Editing a nanobody against ribonuclease P protein component 4

The target is ribonuclease P protein component 4 from Methanococcales.

Target sequence: MKLKKKFLEKSKKVAEERINILMNLAEKESNSGKTERSKNYVLLGKKIAMRMRMPYPKEWKRRICKNCGSFLIYGKNARVRTKAKNYPHVVITCLECNSITRIPIKTAKK

Starting nanobody, numbered sequentially along the chain: EVQLVESGGGLVQPGGSLRLSCAASGFRFVFNSMSWVRQAPGKGLEWIGRIDLEDNPKYNPSLKSLVTISRDNSKNTLYLQMNSLRAEDTATYYCARNDSDYSDDIDDLDIWGQGTTVTVSS

Computed backbone of the complex, before any changes:
């Protein structure tokens, strides 16, 4: 029991490290305009998270367009706005596919 | 615009087979797990199954022997093959996109089609 749990936690840490590597590659390719290569790195990262039955790391989750898979470079291929009407939230618009994501500020961490 | 459009429903005799299709557009199909759900008249939603990012299906255990889920990523189309249909399989069948790739919860389905109706009757 303890050894199996410890092995699982080590495997999830390795998976997070691999996802971080893939996301840095996706960011690099997105900045270089190599959109399809960037999207393929994103897909590989999603497959790792799926296999490990883990949520995608929060630091990357909002950097990926849920709709088209683009790695979002804020101010380049994505627009970010802060809205206060009704409730405080962030509006992220993917300029590759025009999809919109709204994130409540009070639930956003770090 | 994200759309899911089911087709292939209709009237079928007991013991028959039917293949439902779901055409997807407006999102990158390969990036999402996809699900099938049904609702019999006057009943709640029943999860049928999903296909994951690696095309591995998972089924509701009570339906596993009756259904096969597949997809063609080159055509952005999800399929539900149903065999040995019974009157109790009469329902509206929906395809849906999973919001997360690690959860099989029906509440994790963020985009739904309009549904296609299957009627199993003599």
């Amino acid at each position: 029991m303890k050894l199996k749990k410890k092995f699982l936690e080590k495997s999830k840490k390795v998976a997070e490290e691999r996802i971080n590597i893939l996301m840095n590659l996706a960011e690099k390719e997105s900045n270089s305009g190599k959109t399809e290569r960037s999207k393929n790195y994103v897909l590989l990262g999603k497959k790792i998270a799926m296999r490990m039955r883990m949520p995608y790391p929060k630091e990357w989750k909002r950097r990926i367009c849920k709709n088209c898979g683009s790695f979002l470079i804020y101010g380049k291929n994505a627009r970010v706005r802060t809205k206060a009407k009704n409730y405080p939230h962030v509006v992220i618009t993917c300029l590759e596919c025009n999809s919109i994501t709204r994130i409540p500020i009070k639930t956003a961490k770090k | 615009e994200v759309q899911l459009v089911e087709s292939g429903g209709g009237l079928v005799q007991p013991g028959g087979s039917l293949r439902l299709s779901c055409a997807a557009s407006g999102f990158r199909f390969v990036f999402n797990s996809m699900s099938w759900v049904r609702q019999a008249p006057g009943k709640g939603l029943e999860w049928i199954g999903r296909i994951d990012l690696e095309d591995n299906p998972k089924y509701n255990p009570s339906l596993k022997s009756l259904v096969t889920i597949s997809r063609d990523n080159s055509k952005n189309t999800l399929y539900l093959q149903m065999n040995s249909l019974r009157a109790e399989d009469t329902a509206t069948y929906y395809c849906a996109r999973n919001d997360s790739d690690y959860s099989d919860d029906i509440d994790d389905l963020d985009i739904w089609g309009q549904g296609t109706t299957v009627t199993v009757s003599s």

All structures and binding effects here are computed predictions, not measurements.

The binder's Arg28 forms a salt bridge with target Glu36, rests against Lys39 and Cys68, and shares a backbone hydrogen bond with Asn67. Will the target be bound less tightly after Arg28Thr?

Prediction: No, about equally tightly, so the starting sequence remains the working design. Threonine keeps only the backbone bond, suggesting that the arginine's side-chain contacts are dispensable.

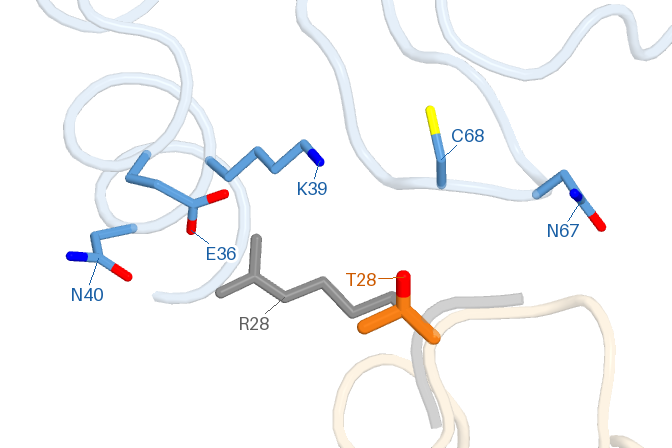
Arg28Thr, with the old side chain gray, the new one orange, and target Glu36, Lys39, Asn40, Asn67 and Cys68 blue. The close-ups each come from a single predicted structure, whose polar contacts are dashed; some don't hold up in repeat predictions, and the text doesn't count them.

The binder's Glu54 lies against target Lys47 and Met50 and pairs with Arg51. What would you expect Glu54Gln to do to binding?

Prediction: Probably weaken it greatly, and the edit is dropped. No reliable bound arrangement emerges. Glutamine is similar in size but neutral, so the negative charge likely matters.

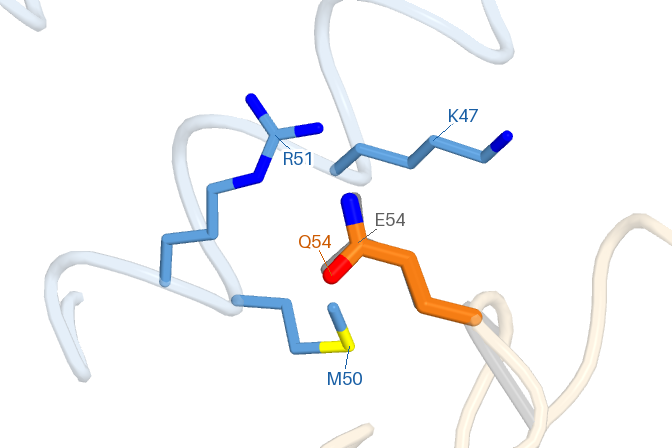
Glu54Gln, overlaid on the earlier pose, with target Lys47, Met50 and Arg51.

The binder's Arg97 hydrogen-bonds to target Asn67, while its Tyr102 touches target Arg53, Met54 and Pro55. Does Arg97Tyr/Tyr102Arg strengthen binding?

Prediction: No, binding gets far weaker, and both edits are discarded. The candidate cannot be placed confidently. A lost hydrogen bond or repulsion from target Arg53 could contribute, but this pair cannot separate them.

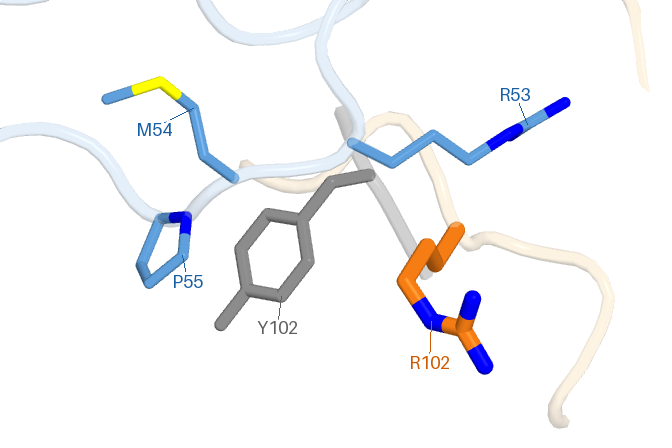
Tyr102Arg, overlaid on the earlier pose, with target Arg53, Met54 and Pro55.

The binder's Leu53 nestles against Lys46, Lys47 and Met50 on a target helix. Will the target be bound less tightly after Leu53Ile?

Prediction: Yes, less tightly, so leucine stays. The new pose is uncertain. Isoleucine branches nearer the backbone and may fit the helix less well.

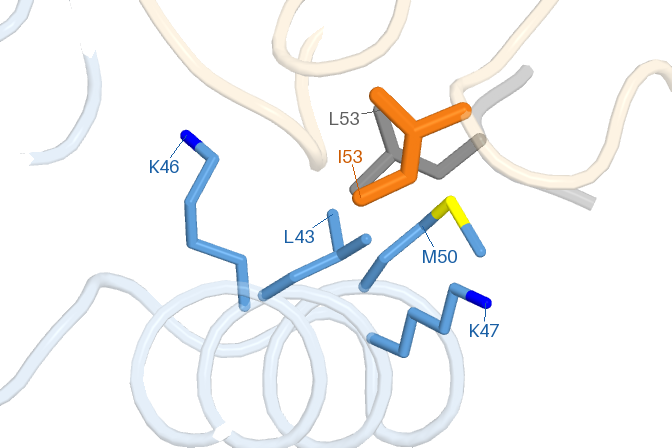
Leu53Ile with target Leu43, Lys46, Lys47 and Met50.

The binder's Asp52 touches target Met50. What, if anything, should Asp52Ile do to binding?

Prediction: Probably weaken it sharply, so aspartate stays. No dependable pose appears. Although a hydrophobic group might seem suited to methionine, the small polar residue may be needed to shape its loop, CDR2.

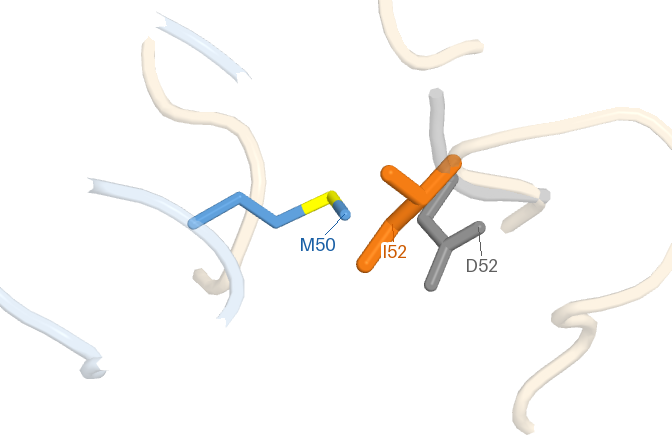
Asp52Ile, overlaid on the earlier pose, with target Met50.

The binder's Asn32 only grazes target Lys66. Does Asn32His strengthen binding?

Prediction: Yes, it strengthens binding, and the edit enters the working design. Histidine lies against target Lys66 and hydrogen-bonds to its backbone. The ring probably gives a polar group better reach to this target loop.

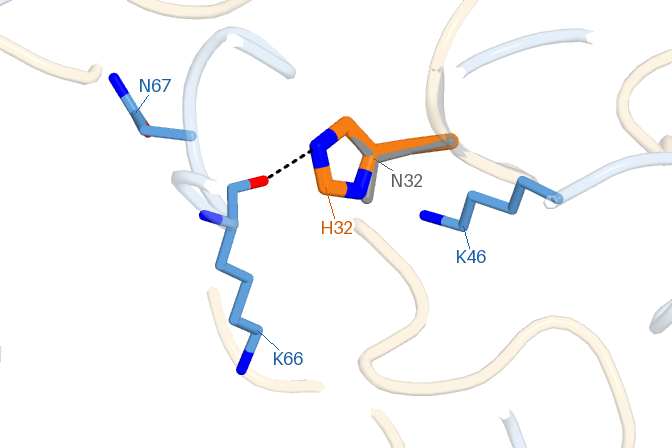
Asn32His with target Lys46, Lys66 and Asn67.

The binder's Leu53 still contacts target Lys46, Lys47 and Met50. Will the target be bound less tightly after Leu53Gly?

Prediction: Yes, far less tightly, and the edit is rejected. No convincing complex results. Removing the side chain probably sacrifices hydrophobic contact with the methionine and the lysines' carbon chains, and may loosen the loop.

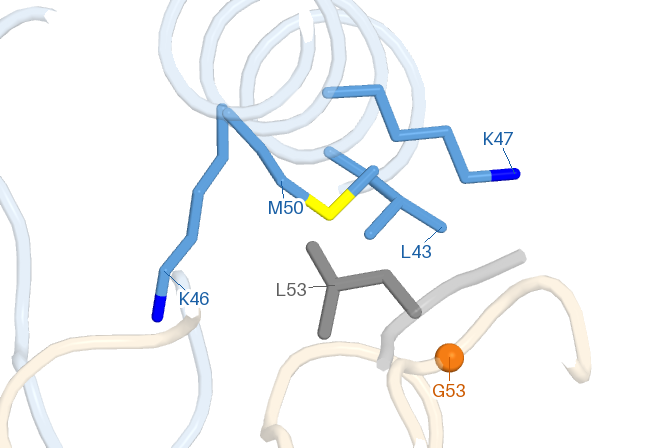
Leu53Gly, overlaid on the earlier pose, with target Lys46, Lys47 and Met50.

The binder's Arg97 hydrogen-bonds to target Asn67 but sits near the similarly charged Lys66. What would you expect from Arg97Trp?

Prediction: Probably much weaker binding, so arginine stays. The candidate has no trustworthy pose. Any relief from repulsion seems outweighed by losing the bond or accommodating a bulky ring.

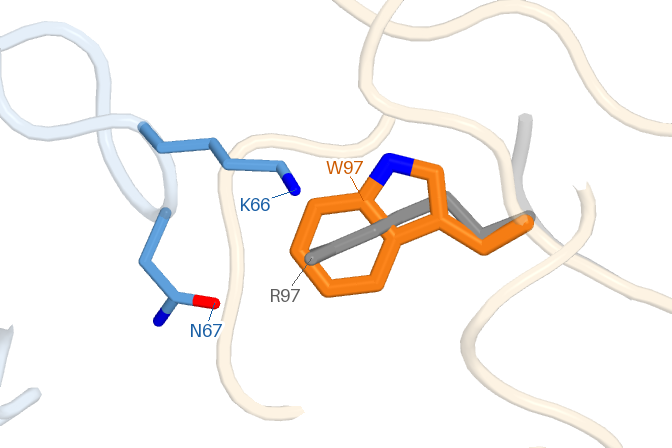
Arg97Trp, overlaid on the earlier pose, with target Lys66 and Asn67.

The binder's Arg28 now touches target Lys39 and Cys68, and hydrogen-bonds to Asn40 and the backbones of Lys39 and Asn67. Does Arg28Phe strengthen binding?

Prediction: No, binding gets far weaker, and the edit is dropped. Its placement is unresolved. Since threonine is tolerated in the starting design, the large nonpolar ring is a likelier problem than the missing charge.

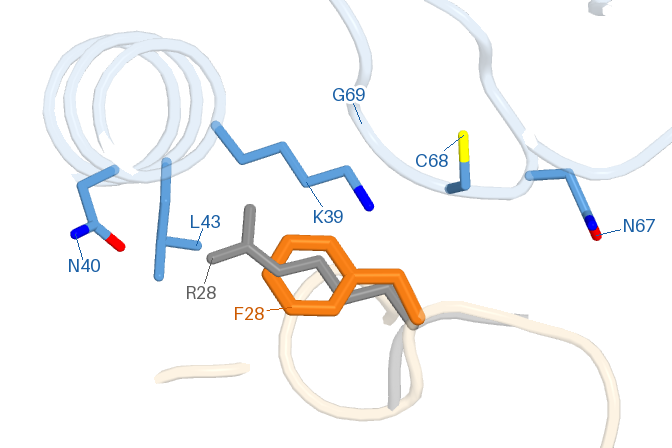
Arg28Phe with target Lys39, Asn40, Asn67 and Cys68.

The binder's Arg97 bonds to target Asn67, and its Tyr102 leans on target Arg53. Will the target be bound less tightly after Arg97Asn/Tyr102Val?

Prediction: Yes, much less tightly, and neither edit is kept. No clear binding mode appears. The shorter side chains may fall short of their partners, though neither can be blamed individually.

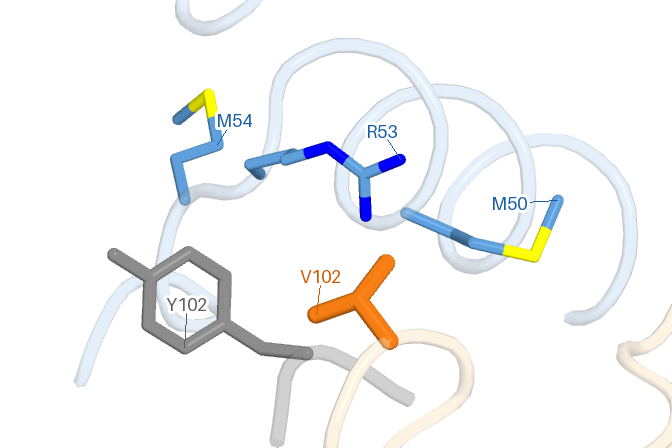
Tyr102Val, overlaid on the earlier pose, with target Met50, Arg53 and Met54.

The binder's Arg97 keeps its bond to target Asn67, close to Lys66. What would you expect Arg97Tyr alone to do to binding?

Prediction: Probably weaken it greatly, so the working design stands. The complex is again uncertain. Tyrosine here is harmful even with the binder's Tyr102 intact, suggesting that arginine's flexible, polar reach suits this spot better than a ring.

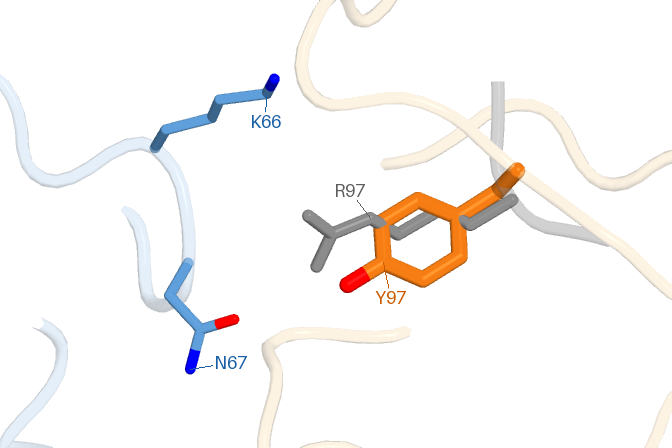
Arg97Tyr, overlaid on the earlier pose, with target Lys66 and Asn67.

The binder's Asp101 forms a salt bridge with target Lys46 and touches Met50. Does Asp101Leu strengthen binding?

Prediction: No, binding gets weaker, and aspartate stays. Leucine touches both residues without the bridge, and the binder's Phe31 loses its backbone hydrogen bond to target Lys46. These losses apparently outweigh new contacts from binder Arg28 to target Glu36 and binder Val30 to target Leu43.

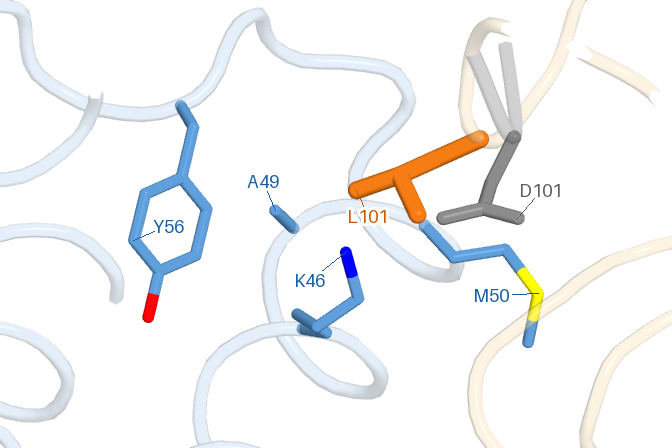
Asp101Leu with target Lys46, Ala49, Met50 and Tyr56.

Asp101Glu lengthens the binder's acidic side chain beside target Lys46 and Met50. Will the target be bound less tightly?

Prediction: Yes, less tightly, and the edit is set aside. Glutamate preserves the salt bridge and packing, yet the bond from binder Phe31 to target Lys46 again disappears. Charge alone seems insufficient, and the extra length may disturb the neighboring geometry.

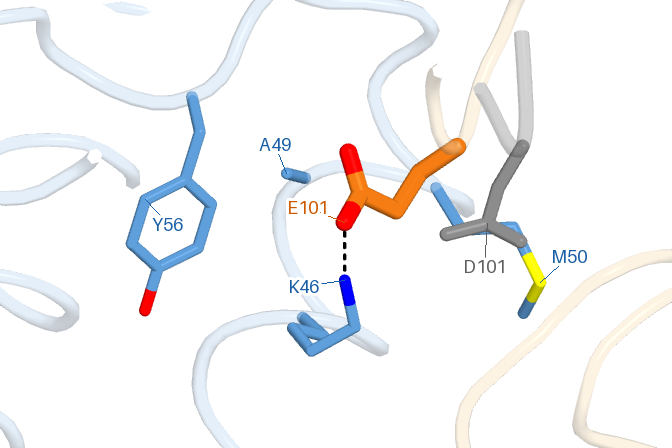
Asp101Glu with target Lys46, Ala49, Met50 and Tyr56.

The binder's Phe27 rests on target Asn67. What, if anything, should Phe27Gln do to binding?

Prediction: Probably nothing, and the edit is not adopted. Glutamine scarcely reaches target Asn67, while binder His32 gains a bond to that residue's backbone and stops packing against target Lys66. These shifts may offset each other.

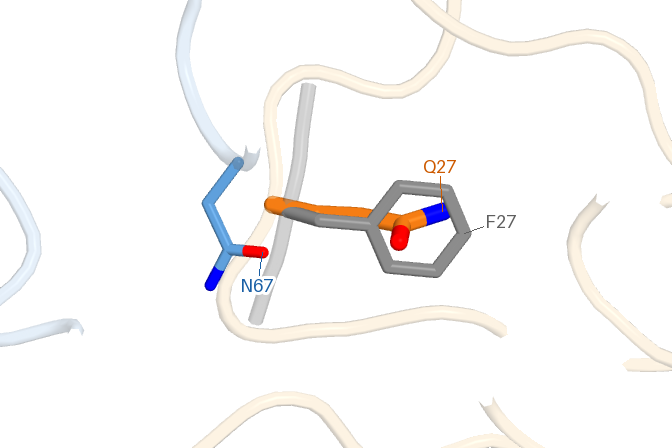
Phe27Gln with target Asn67.

The binder's Leu53 sits against target Lys46, Lys47 and Met50. Does Leu53Ile strengthen binding now that the working design carries His32?

Prediction: No, binding again gets weaker, so leucine remains. Isoleucine touches the same residues, so the contacts do not explain the loss. A subtler difference in fit may be responsible.

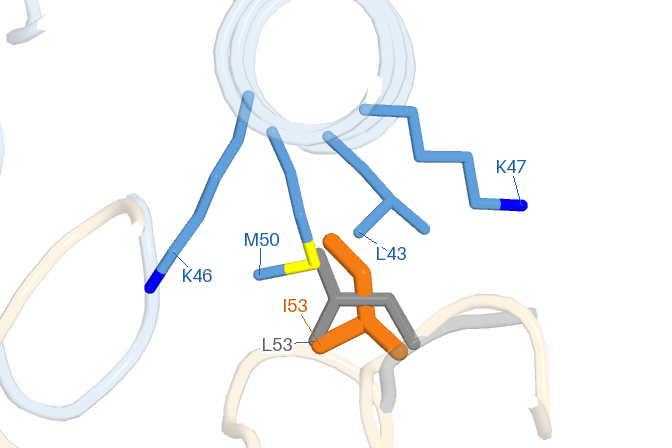
Leu53Ile with target Leu43, Lys46, Lys47 and Met50.

The binder's Asp101 pairs with target Lys46 and contacts Met50. Will the target be bound less tightly after Asp101Trp?

Prediction: No, about equally tightly, and the working design is unchanged. Tryptophan spreads across target Lys46, Tyr56, Lys61 and Ile64, perhaps compensating for the missing salt bridge. Unlike leucine and glutamate, it also spares the backbone bond of binder Phe31.

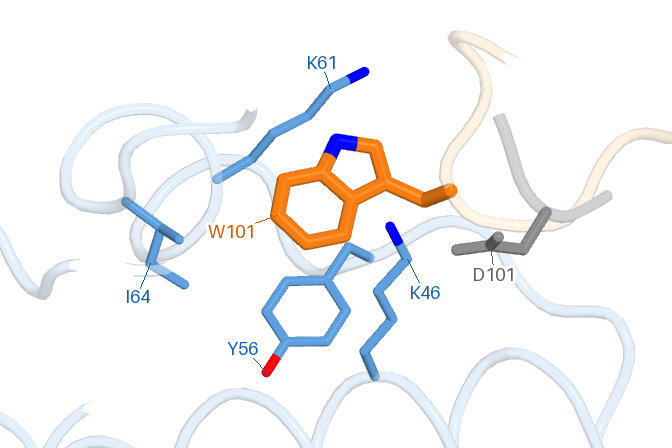
Asp101Trp, with the old binder overlaid on the new pose, beside target Lys46, Tyr56, Lys61 and Ile64.

The binder's Glu54 still bridges to target Arg51 and touches Lys47 and Met50. What would you expect from Glu54Gln in the current working design?

Prediction: Probably far weaker binding, and the edit is again rejected. No credible pose emerges, reinforcing the inference that this basic patch needs an acidic partner.

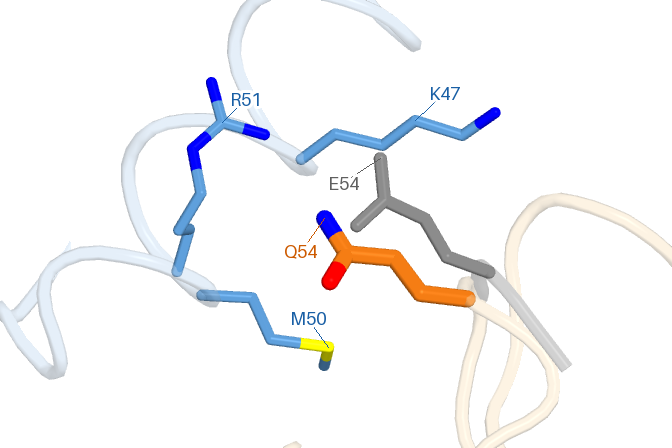
Glu54Gln with target Lys47, Met50 and Arg51.

Glu54Asp shortens that same binder side chain beside target Lys47, Met50 and Arg51. Does it strengthen binding?

Prediction: Yes, it strengthens binding, and it joins Asn32His in the working design. Aspartate forms salt bridges with both target Lys47 and Arg51 while still touching Met50. The shorter chain probably positions the charge better between them.

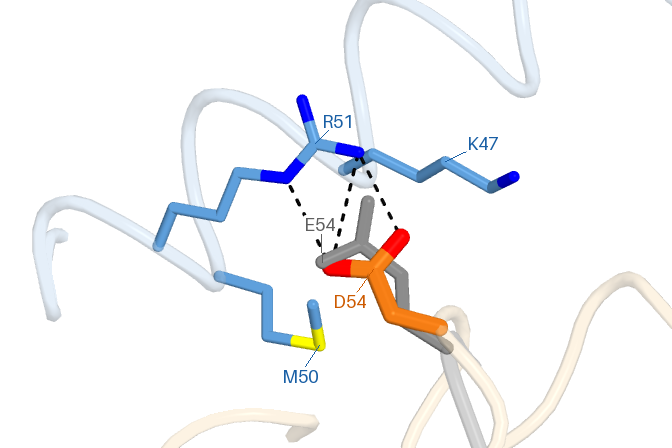
Glu54Asp with target Lys47, Met50 and Arg51.

The binder's Ser100 and Asp105, in CDR3, make no lasting contact with the target. Will the target be bound less tightly after Ser100Arg/Asp105Ser?

Prediction: No, more tightly, and both edits are kept. Neither new residue steadily touches the target, and binder Tyr102 loses contact with target Pro55, so the contacts leave the gain unexplained. The loop's shape may change, but neither edit can be credited alone.

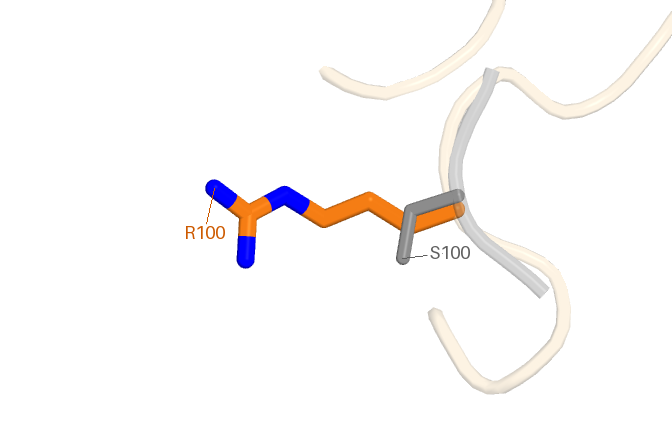
Ser100Arg, with no target residue close enough to be drawn.

The best design overall carries Asn32His/Glu54Asp/Ser100Arg/Asp105Ser. It is predicted to bind far better than the start, with a confidently modelled interface.

Final sequence: EVQLVESGGGLVQPGGSLRLSCAASGFRFVFHSMSWVRQAPGKGLEWIGRIDLDDNPKYNPSLKSLVTISRDNSKNTLYLQMNSLRAEDTATYYCARNDRDYSDSIDDLDIWGQGTTVTVSS

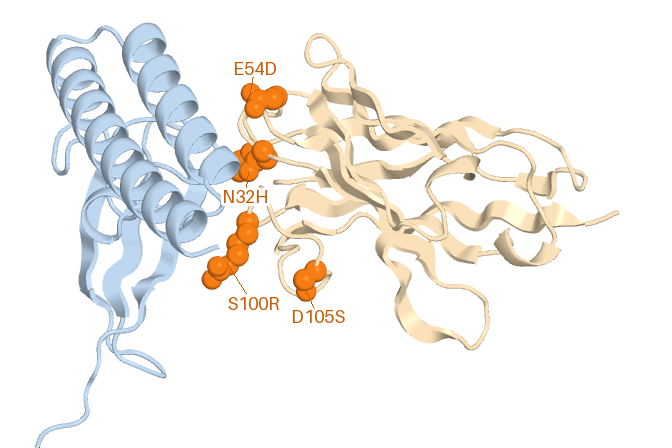
The final complex, with the target pale blue, the binder pale orange and the changed side chains as orange spheres.

Against this positively charged target surface, the predictions favor short acidic side chains beside well-fitted hydrophobic ones. Along the target helix, binder Asp54 pairs with target Arg51, although its bridge to Lys47 is absent from the final model, and binder Asp101 pairs with target Lys46. The binder's Phe31, Asp52, Leu53 and Tyr102 supply packing around target Leu43, Lys46 and Met50.

At the target's Lys66 and Asn67 loop, the predictions favor hydrogen bonds from binder His32 and Arg97 and the CDR1 backbone. The binder's Asp99 and Asp110 also pair with target Lys66 in the final model, and its Arg100 and Ser105 are favored together without steady contact.

The binder appears to tolerate glutamine at 27, threonine at 28 and tryptophan at 101. The predictions argue against neutralizing its position 54, isoleucine at 52, isoleucine or glycine at 53, phenylalanine at 28, aromatic rings at 97, and leucine or glutamate at 101.